# Substitutions in a minibinder against MntR

The surface of the HTH-type transcriptional regulator MntR covered by this 94-residue minibinder was largely helical. It combined a nonpolar patch of leucine, alanine and valine side chains, bordered by tyrosines and an asparagine, with an acidic stretch interrupted by an arginine.

Target sequence: MPTPSMEDHIEQIYLLIANKGYARVSDIAEALSVLPSSVTKMVQKLDKDGYLVYEKYRGLTLTPKGEKLGKRLVQRHELLEQFLRMIGVDEERIYNDVEGIEHHLSWNSIDRIADLVQVMEENPDIVKKLEASKTQHNL

Starting binder sequence: SEEEREARREARVLIKKYGLEGNESDVVELYRIILKGKPNPYSKYQMRESLERLSKASKEFGPIAEEILAALRKHLNPSQFKAFSEVVEDVLRQ

A model of the two together, with the target as the first chain:
């Protein structure tokens, strides 16, 4: 099972390729706020584990395994943002809250959250009730 | 929410003008992204996906892309506009 760091790298590589057509070590390092040498080590590990193909000075490409996981990870991020928004979390907190939790949920938990989001989309009255019942909790 | 209602209103104008009823969710998503005004890797990815679906679904994407650029110009500051307009222009070049 990929570590949080492996997930972050695969996810950012997927987004970079989708947005720019390529992913450079320097772009990944900037996106993750880590040293380029740390990215190089992780990319070599991901190559060894079959998530990407890395050739020095030729760039990197995702394998089908890496692309499938990368897309799944972006969809997870988007789902968690939608979930937090629908339950009424303040917009300015959502990005950081998702970043803080997304690697620590099992895929089973993600699937159940996806089911809940779908139910809430099909039943807008639930979202309205949540908005009407918002209170400050001292937890 | 008010932002969501506004996104749907603006989307309906574009859908009706260009006959995009088959891509309502894509147009709504575009206006949702525009009105939120936060260019980051996720929102740019979402915008690209919606624009690519519109490009494949329409005979003439050019006029639609110009409407999206106009909406970006209307709602966003110059930095936000530059970030999202690059996505629109990339899809046009495809």
């Amino acid at each position: 099972m990929p570590t949080p760091s492996m997930e972050d790298h695969i996810e950012q590589i997927y987004l970079l390729i989708a947005n720019k057509g390529y992913a450079r070590v320097s772009d990944i390092a900037e996106a993750l706020s880590v040293l380029p040498s740390s990215v190089t080590k992780m990319v070599q590990k991901l190559d060894k584990d079959g998530y990407l193909v890395y050739e020095k000075y030729r760039g990197l490409t995702l394998t089908p395994k890496g692309e499938k996981l990368g897309k799944r990870l972006v969809q997870r991020h988007e789902l968690l943002e939608q979930f937090l928004r629908m339950i009424g979390v303040d917009e300015e907190r959502i990005y950081n809250d998702v970043e803080g939790i997304e690697h620590h949920l099992s895929w089973n938990s993600i699937d159940r959250i996806a089911d809940l989001v779908q139910v809430m989309e099909e039943n807008p009255d639930i979202v309205k009730k949540l908005e009407a019942s918002k209170t400050q909790h001292n937890l | 929410s008010e932002e969501e209602r506004e996104a749907r209103r603006e989307a309906r104008v574009l859908i009706k003008k260009y006959g995009l009823e088959g891509n309502e969710s894509d147009v709504v998503e575009l206006y949702r992204i525009i009105l939120k005004g936060k260019p980051n890797p996720y929102s740019k990815y979402q915008m690209r996906e919606s624009l690519e679906r519109l490009s494949k679904a329409s005979k003439e994407f050019g006029p639609i892309a110009e409407e999206i650029l106009a909406a970006l110009r209307k709602h966003l500051n110059p930095s936000q506009f530059k970030a999202f307009s690059e996505v629109v222009e990339d899809v046009l070049r495809q």

In the starting design, the binder's third helix laid Pro41, Tyr42 and Tyr45 around target Leu15, with Arg48 against target Asn19 and Gln46 hydrogen-bonded to target Glu78. From the second helix, Lys36 formed salt bridges with target Glu81 and Glu91.

All structures and outcomes were computed rather than measured, with each design judged at its modelled interface. Every comparison was with the parent, meaning the best design up to that point.

## Glu3 to Ile and Glu49 to Arg

Changing Glu3 to Ile and Glu49 to Arg gave a predicted gain, and this design became the parent. Neither glutamate had made steady contact with MntR. Ile3, in the first helix, now rested against target Glu91, while Arg49, in the third, formed a salt bridge with target Glu78. Removing negative charge near an acidic surface plausibly helped, although the two contributions could not be separated.

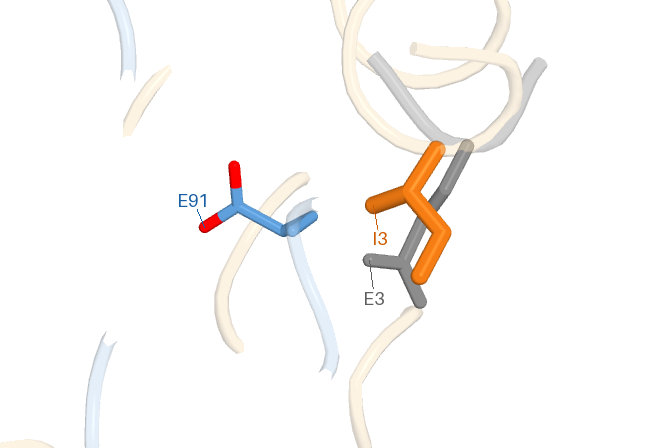
Glu3 to Ile beside target Glu91, with the old binder overlaid on the new pose, the old side chain gray, the new one orange and the target blue. In every panel, a dashed line is a polar contact in that particular model; the discussion ignores those that don't recur across predictions.

## Glu4 to Asp and Arg32 to Gln

Substituting Glu4 to Asp and Arg32 to Gln left predicted binding about level, so the parent was retained. Glu4 had paired with target Arg85, and Arg32, in the second helix, had lain against target Arg85 and Glu91. Neither replacement held a steady contact. Each original residue had also sat near a like charge, so relief of repulsion may have offset the lost contacts.

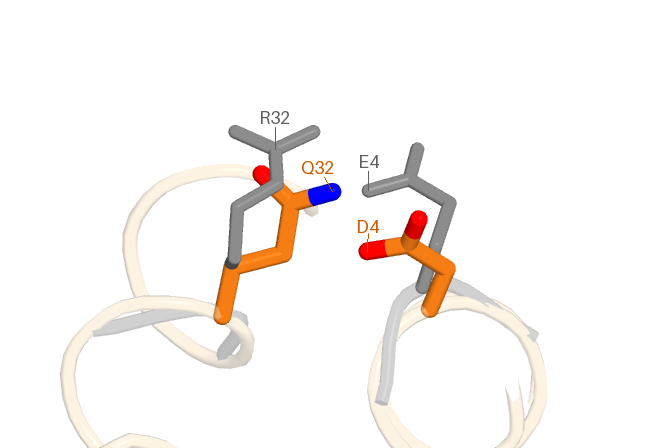
Arg32 to Gln and Glu4 to Asp, with the old binder overlaid on the new pose and no target residue near enough to draw.

## Ser1 to Arg, Arg32 to Tyr and Pro41 to Asn

The design combining Ser1 to Arg, Arg32 to Tyr and Pro41 to Asn underperformed severely in silico. In the parent, Pro41 had touched target Leu15 and hydrogen-bonded through its backbone to target Asn19. The variant could not be placed reliably on MntR, leaving no contacts to explain the loss.

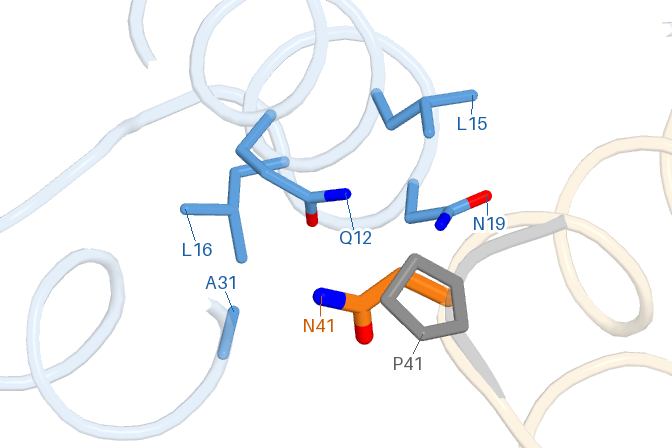
Pro41 to Asn, overlaid on the parent's pose, near target Leu15, Leu16, Asn19 and Ala31.

## Asn40 to Ser, Gln46 to Arg and Arg49 to Glu

With Asn40 to Ser, Gln46 to Arg and Arg49 to Glu, the binder was predicted to bind better, and all three were carried forward. Arg46 took over the salt bridge to target Glu78 as position 49 reverted and disengaged. Loop residue 40 left target Tyr95, while binder Pro41 gained packing against target Leu16 and Ala31. Position 46 may be the better site for a positive charge, since its arginine also packed against Glu78.

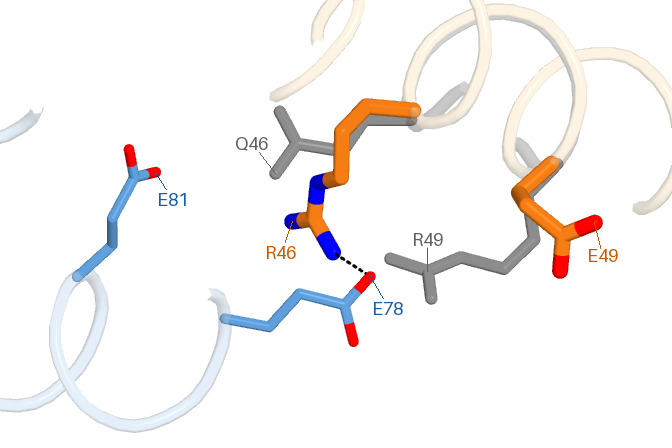
Gln46 to Arg and Arg49 to Glu beside target Glu78 and Glu81.

## Ser1 to Glu, Glu4 to Arg and Arg46 to Lys

A large predicted loss followed Ser1 to Glu, Glu4 to Arg and Arg46 to Lys. Ser1 had lain against target Asp90 and Glu91, and its replacement brought a like charge to Asp90. Arg4 paired with target Glu91 but faced target Arg85, formerly the partner of Glu4. Lys46 preserved the bridge to target Glu78, so the cost may have arisen near the binder's amino terminus, where Ile3 also lost its packing.

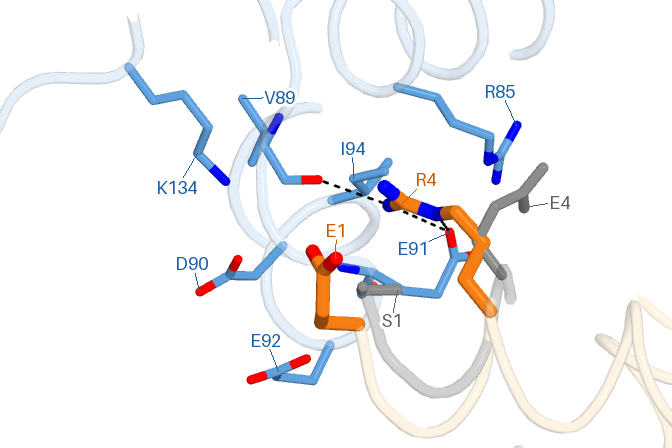
Glu4 to Arg and Ser1 to Glu near target Arg85, Asp90, Glu91 and Glu92.

## Lys36 to Leu and Lys44 to Ser

The design carrying Lys36 to Leu and Lys44 to Ser outperformed the parent in silico and replaced it. Lys36 had bridged to target Glu91 while lying close to target Arg85. Leu36 packed against target Glu91 and Glu92, presumably using their aliphatic portions while avoiding repulsion from Arg85. Position 44 only grazed target Asn19 before and after, which suggested, without proving, that the leucine mattered more.

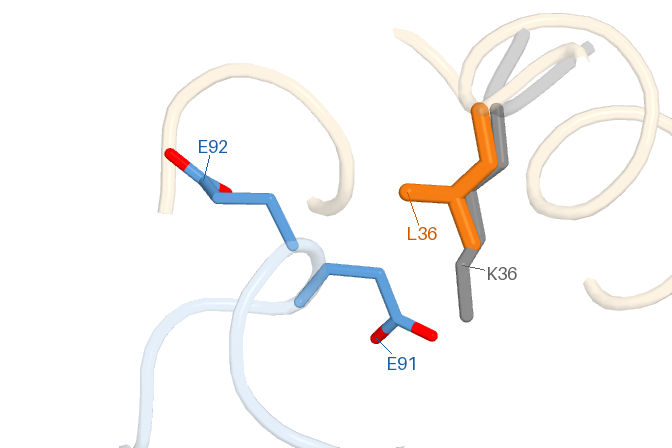
Lys36 to Leu beside target Glu91 and Glu92.

## Ile3 to Arg and Tyr42 to Trp

After Ile3 to Arg and Tyr42 to Trp, the binder was predicted to bind far worse. Arg3 gave up the packing against target Glu91. Trp42 still reached target Leu15, His77 and Tyr95 but lacked the tyrosine's hydrogen bond to target Glu81. Binder Pro41 also lost contact with Leu15, perhaps displaced by the larger ring.

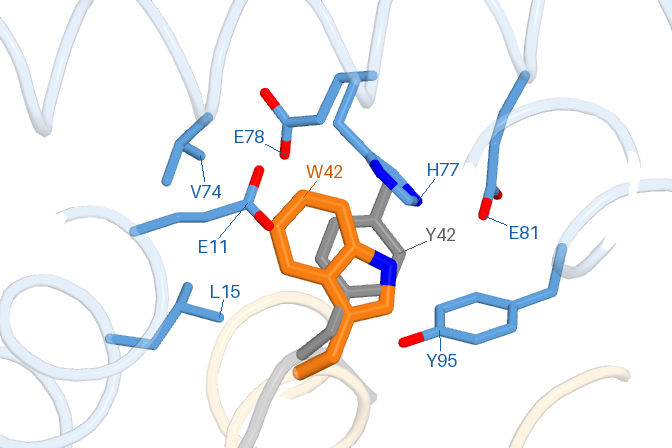
Tyr42 to Trp among target Leu15, Val74, His77, Glu78, Glu81 and Tyr95.

## Leu36 to His, Pro41 to Leu and Arg46 to Tyr

Together, Leu36 to His, Pro41 to Leu and Arg46 to Tyr produced a predicted loss. His36 no longer reached target Glu92, and Leu41 packed against target Asn19 in place of Ala31. Tyr46 hydrogen-bonded to target Glu81 but, being neutral, could not maintain the salt bridge to Glu78. Any of these changes could have contributed.

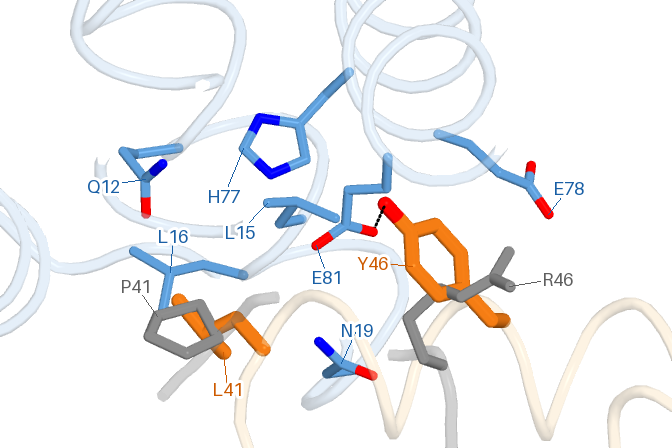
Pro41 to Leu and Arg46 to Tyr with target Leu15, Leu16, Asn19, Glu78 and Glu81.

## Tyr42 to Arg and Arg46 to Gln

Pairing Tyr42 to Arg with Arg46 to Gln weakened predicted binding sharply. Arg42 formed salt bridges with target Glu11 and Glu99 but lost the ring's packing against Glu78, Glu81 and Tyr95. Gln46 hydrogen-bonded to target Glu81 instead of pairing with Glu78. The new charge pairs apparently could not make up for these losses.

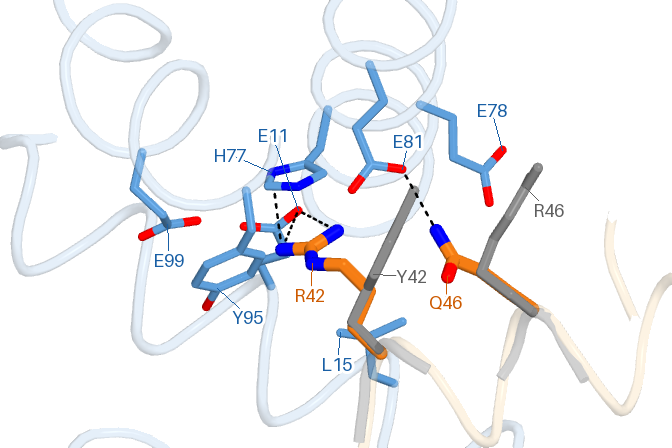
Tyr42 to Arg and Arg46 to Gln with target Glu11, Glu78, Glu81, Tyr95 and Glu99.

## Arg32 to Ala and Tyr45 to Trp

The design with Arg32 to Ala and Tyr45 to Trp fell far below the parent in silico. Ala32 lost the arginine's contacts, including a salt bridge to target Glu91. Trp45 engaged target Tyr14 and Lys71 but left Ala18 and Asn19, and the binder shifted on MntR. Either the missing arginine or the bulkier ring might have moved it.

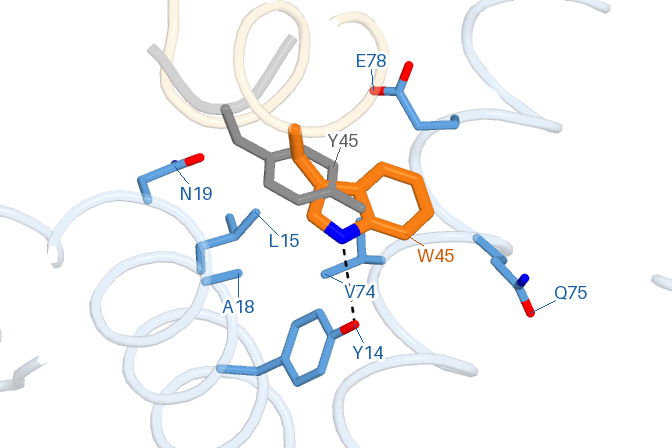
Tyr45 to Trp among target Tyr14, Leu15, Ala18, Asn19 and Val74.

## Arg32 to Glu and Arg48 to Lys

Arg32 to Glu and Arg48 to Lys brought a large predicted loss. Although a glutamate might have complemented target Arg85, Glu32 found no steady partner. Lys48 bonded to the backbone of target Ala18 instead of Asn19. The binder again shifted, consistent with a positioning role for Arg32, though glutamine had been tolerated there alongside Asp4 in an earlier parent.

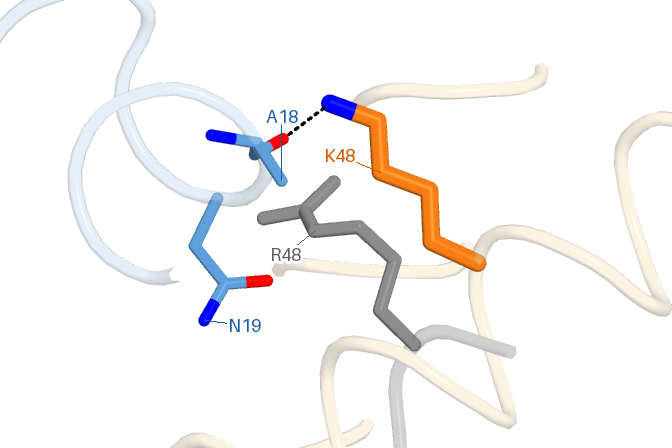
Arg48 to Lys beside target Ala18 and Asn19.

## Ile3 to Asn and Tyr42 to Leu

A binder bearing Ile3 to Asn and Tyr42 to Leu was predicted to bind much worse. Asn3 still touched target Glu91. Leu42 retained target Leu15, His77 and Tyr95 but reached neither Glu78 nor Glu81, suggesting that this site needed the length and hydroxyl of tyrosine as well as its nonpolar surface.

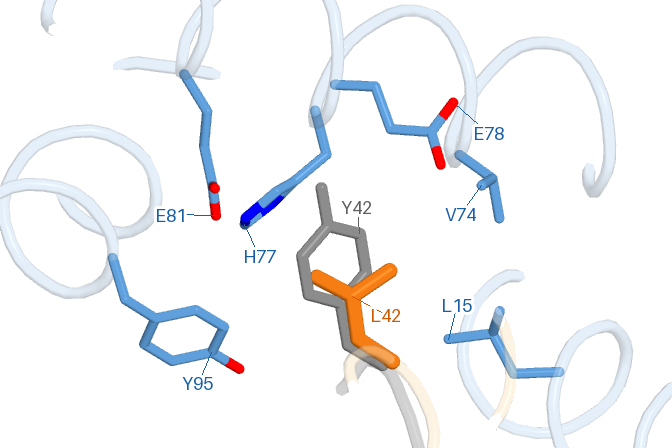
Tyr42 to Leu among target Leu15, His77, Glu78, Glu81 and Tyr95.

## Pro41 to Ile and Arg48 to Lys

The predicted loss from Pro41 to Ile and Arg48 to Lys was large. Ile41 kept the backbone hydrogen bond to target Asn19 but lost Ala31, and Lys48 again exchanged target Asn19 for Ala18. Neighbouring Tyr42 lost its packing against target Glu78 and Glu81, so the third helix may have been seated less well.

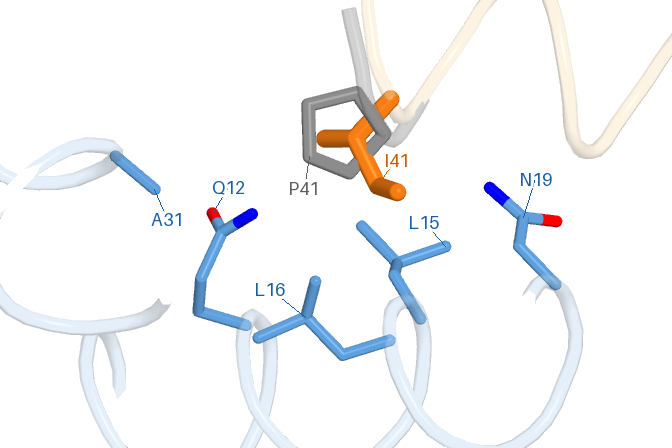
Pro41 to Ile near target Leu15, Leu16, Asn19 and Ala31.

## Tyr42 to Lys and Tyr45 to Leu

Changing Tyr42 to Lys and Tyr45 to Leu yielded a design that greatly underperformed in silico. In the parent, both rings had covered target Leu15, with Tyr45 extending to target Ala18 and Val74. No dependable arrangement emerged for the variant, so lost aromatic packing remained only a plausible cause.

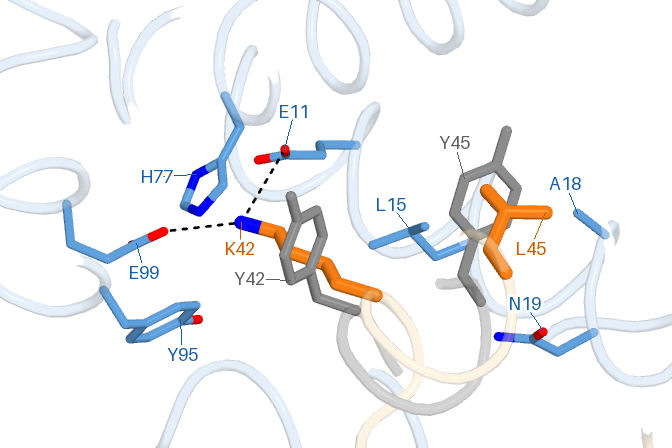
Tyr42 to Lys and Tyr45 to Leu with target Leu15, Ala18, Asn19, His77 and Tyr95.

## Arg32 to His and Pro41 to Met

With Arg32 to His and Pro41 to Met, predicted binding was far poorer. His32 touched target Arg85 but lost the salt bridge to Glu91. Met41, like leucine and isoleucine before it, kept target Leu15 and Leu16 but missed Ala31. Proline's compact, rigid ring may suit the start of this helix better than hydrophobic bulk does.

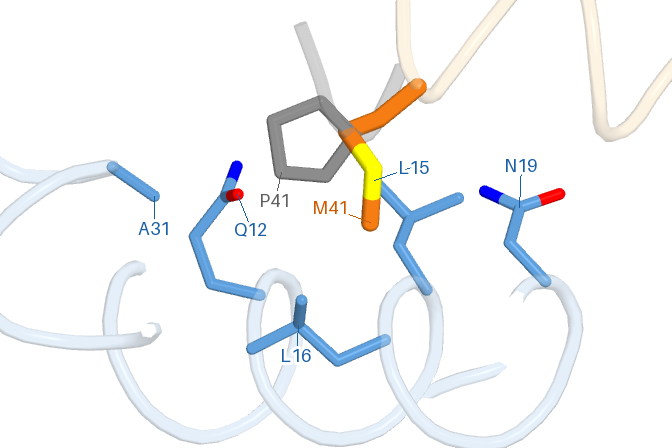
Pro41 to Met near target Leu15, Leu16, Asn19 and Ala31.

## Lys38 to Arg and Arg48 to Ile

Substituting Lys38 to Arg and Arg48 to Ile led to a steep predicted loss. Loop residue 38 stayed at the fringe of the interface. Ile48 still lay against target Asn19, but its nonpolar side chain could not hydrogen-bond to that residue's backbone. This may have contributed, as may the loss of binder Ser1 and Ile3 contacts around target Asp90 and Glu91.

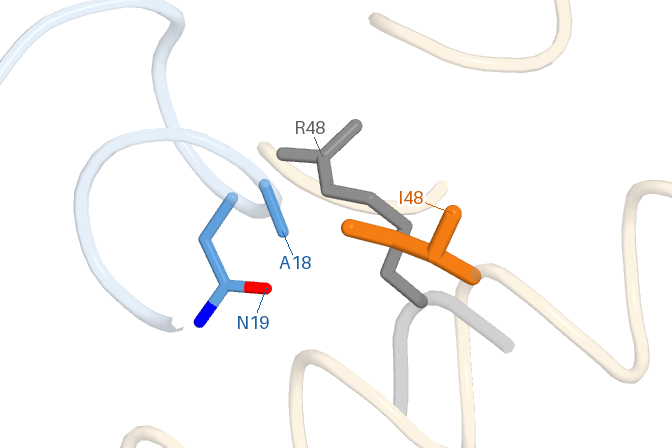
Arg48 to Ile beside target Ala18 and Asn19.

## Glu3 to Ile, Lys36 to Leu, Asn40 to Ser, Lys44 to Ser and Gln46 to Arg

The best design overall was the one that introduced Leu36 and Ser44 while inheriting Ile3, Ser40 and Arg46. It was predicted to bind far better than the starting design, and its interface was modelled with confidence.

Final binder sequence: SEIEREARREARVLIKKYGLEGNESDVVELYRIILLGKPSPYSSYRMRESLERLSKASKEFGPIAEEILAALRKHLNPSQFKAFSEVVEDVLRQ

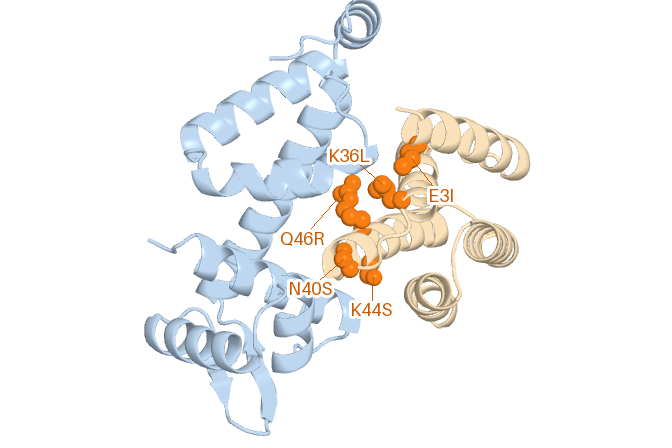
The final complex, with MntR pale blue, the binder pale orange and side chains that differ from the start as orange spheres.

The predictions favoured an interface carried by the binder's third helix: proline at 41 against target Leu15, Leu16 and Ala31, tyrosine at 42 spanning target Leu15 to Glu81, and tyrosine at 45 over target Ala18 and Val74. Arginine was preferred at 46, to pair with target Glu78, and at 48, to bond to the backbone of target Asn19. Around target Glu91, they favoured nonpolar side chains at binder positions 3 and 36, supported by Ser1 and Arg32.

Because substitutions were always made in combination, these preferences remained inferences. Within that limit, the predictions argued against replacing the proline or either tyrosine, placing an acidic residue beside target Asp90, or trading close aromatic packing for additional salt bridges.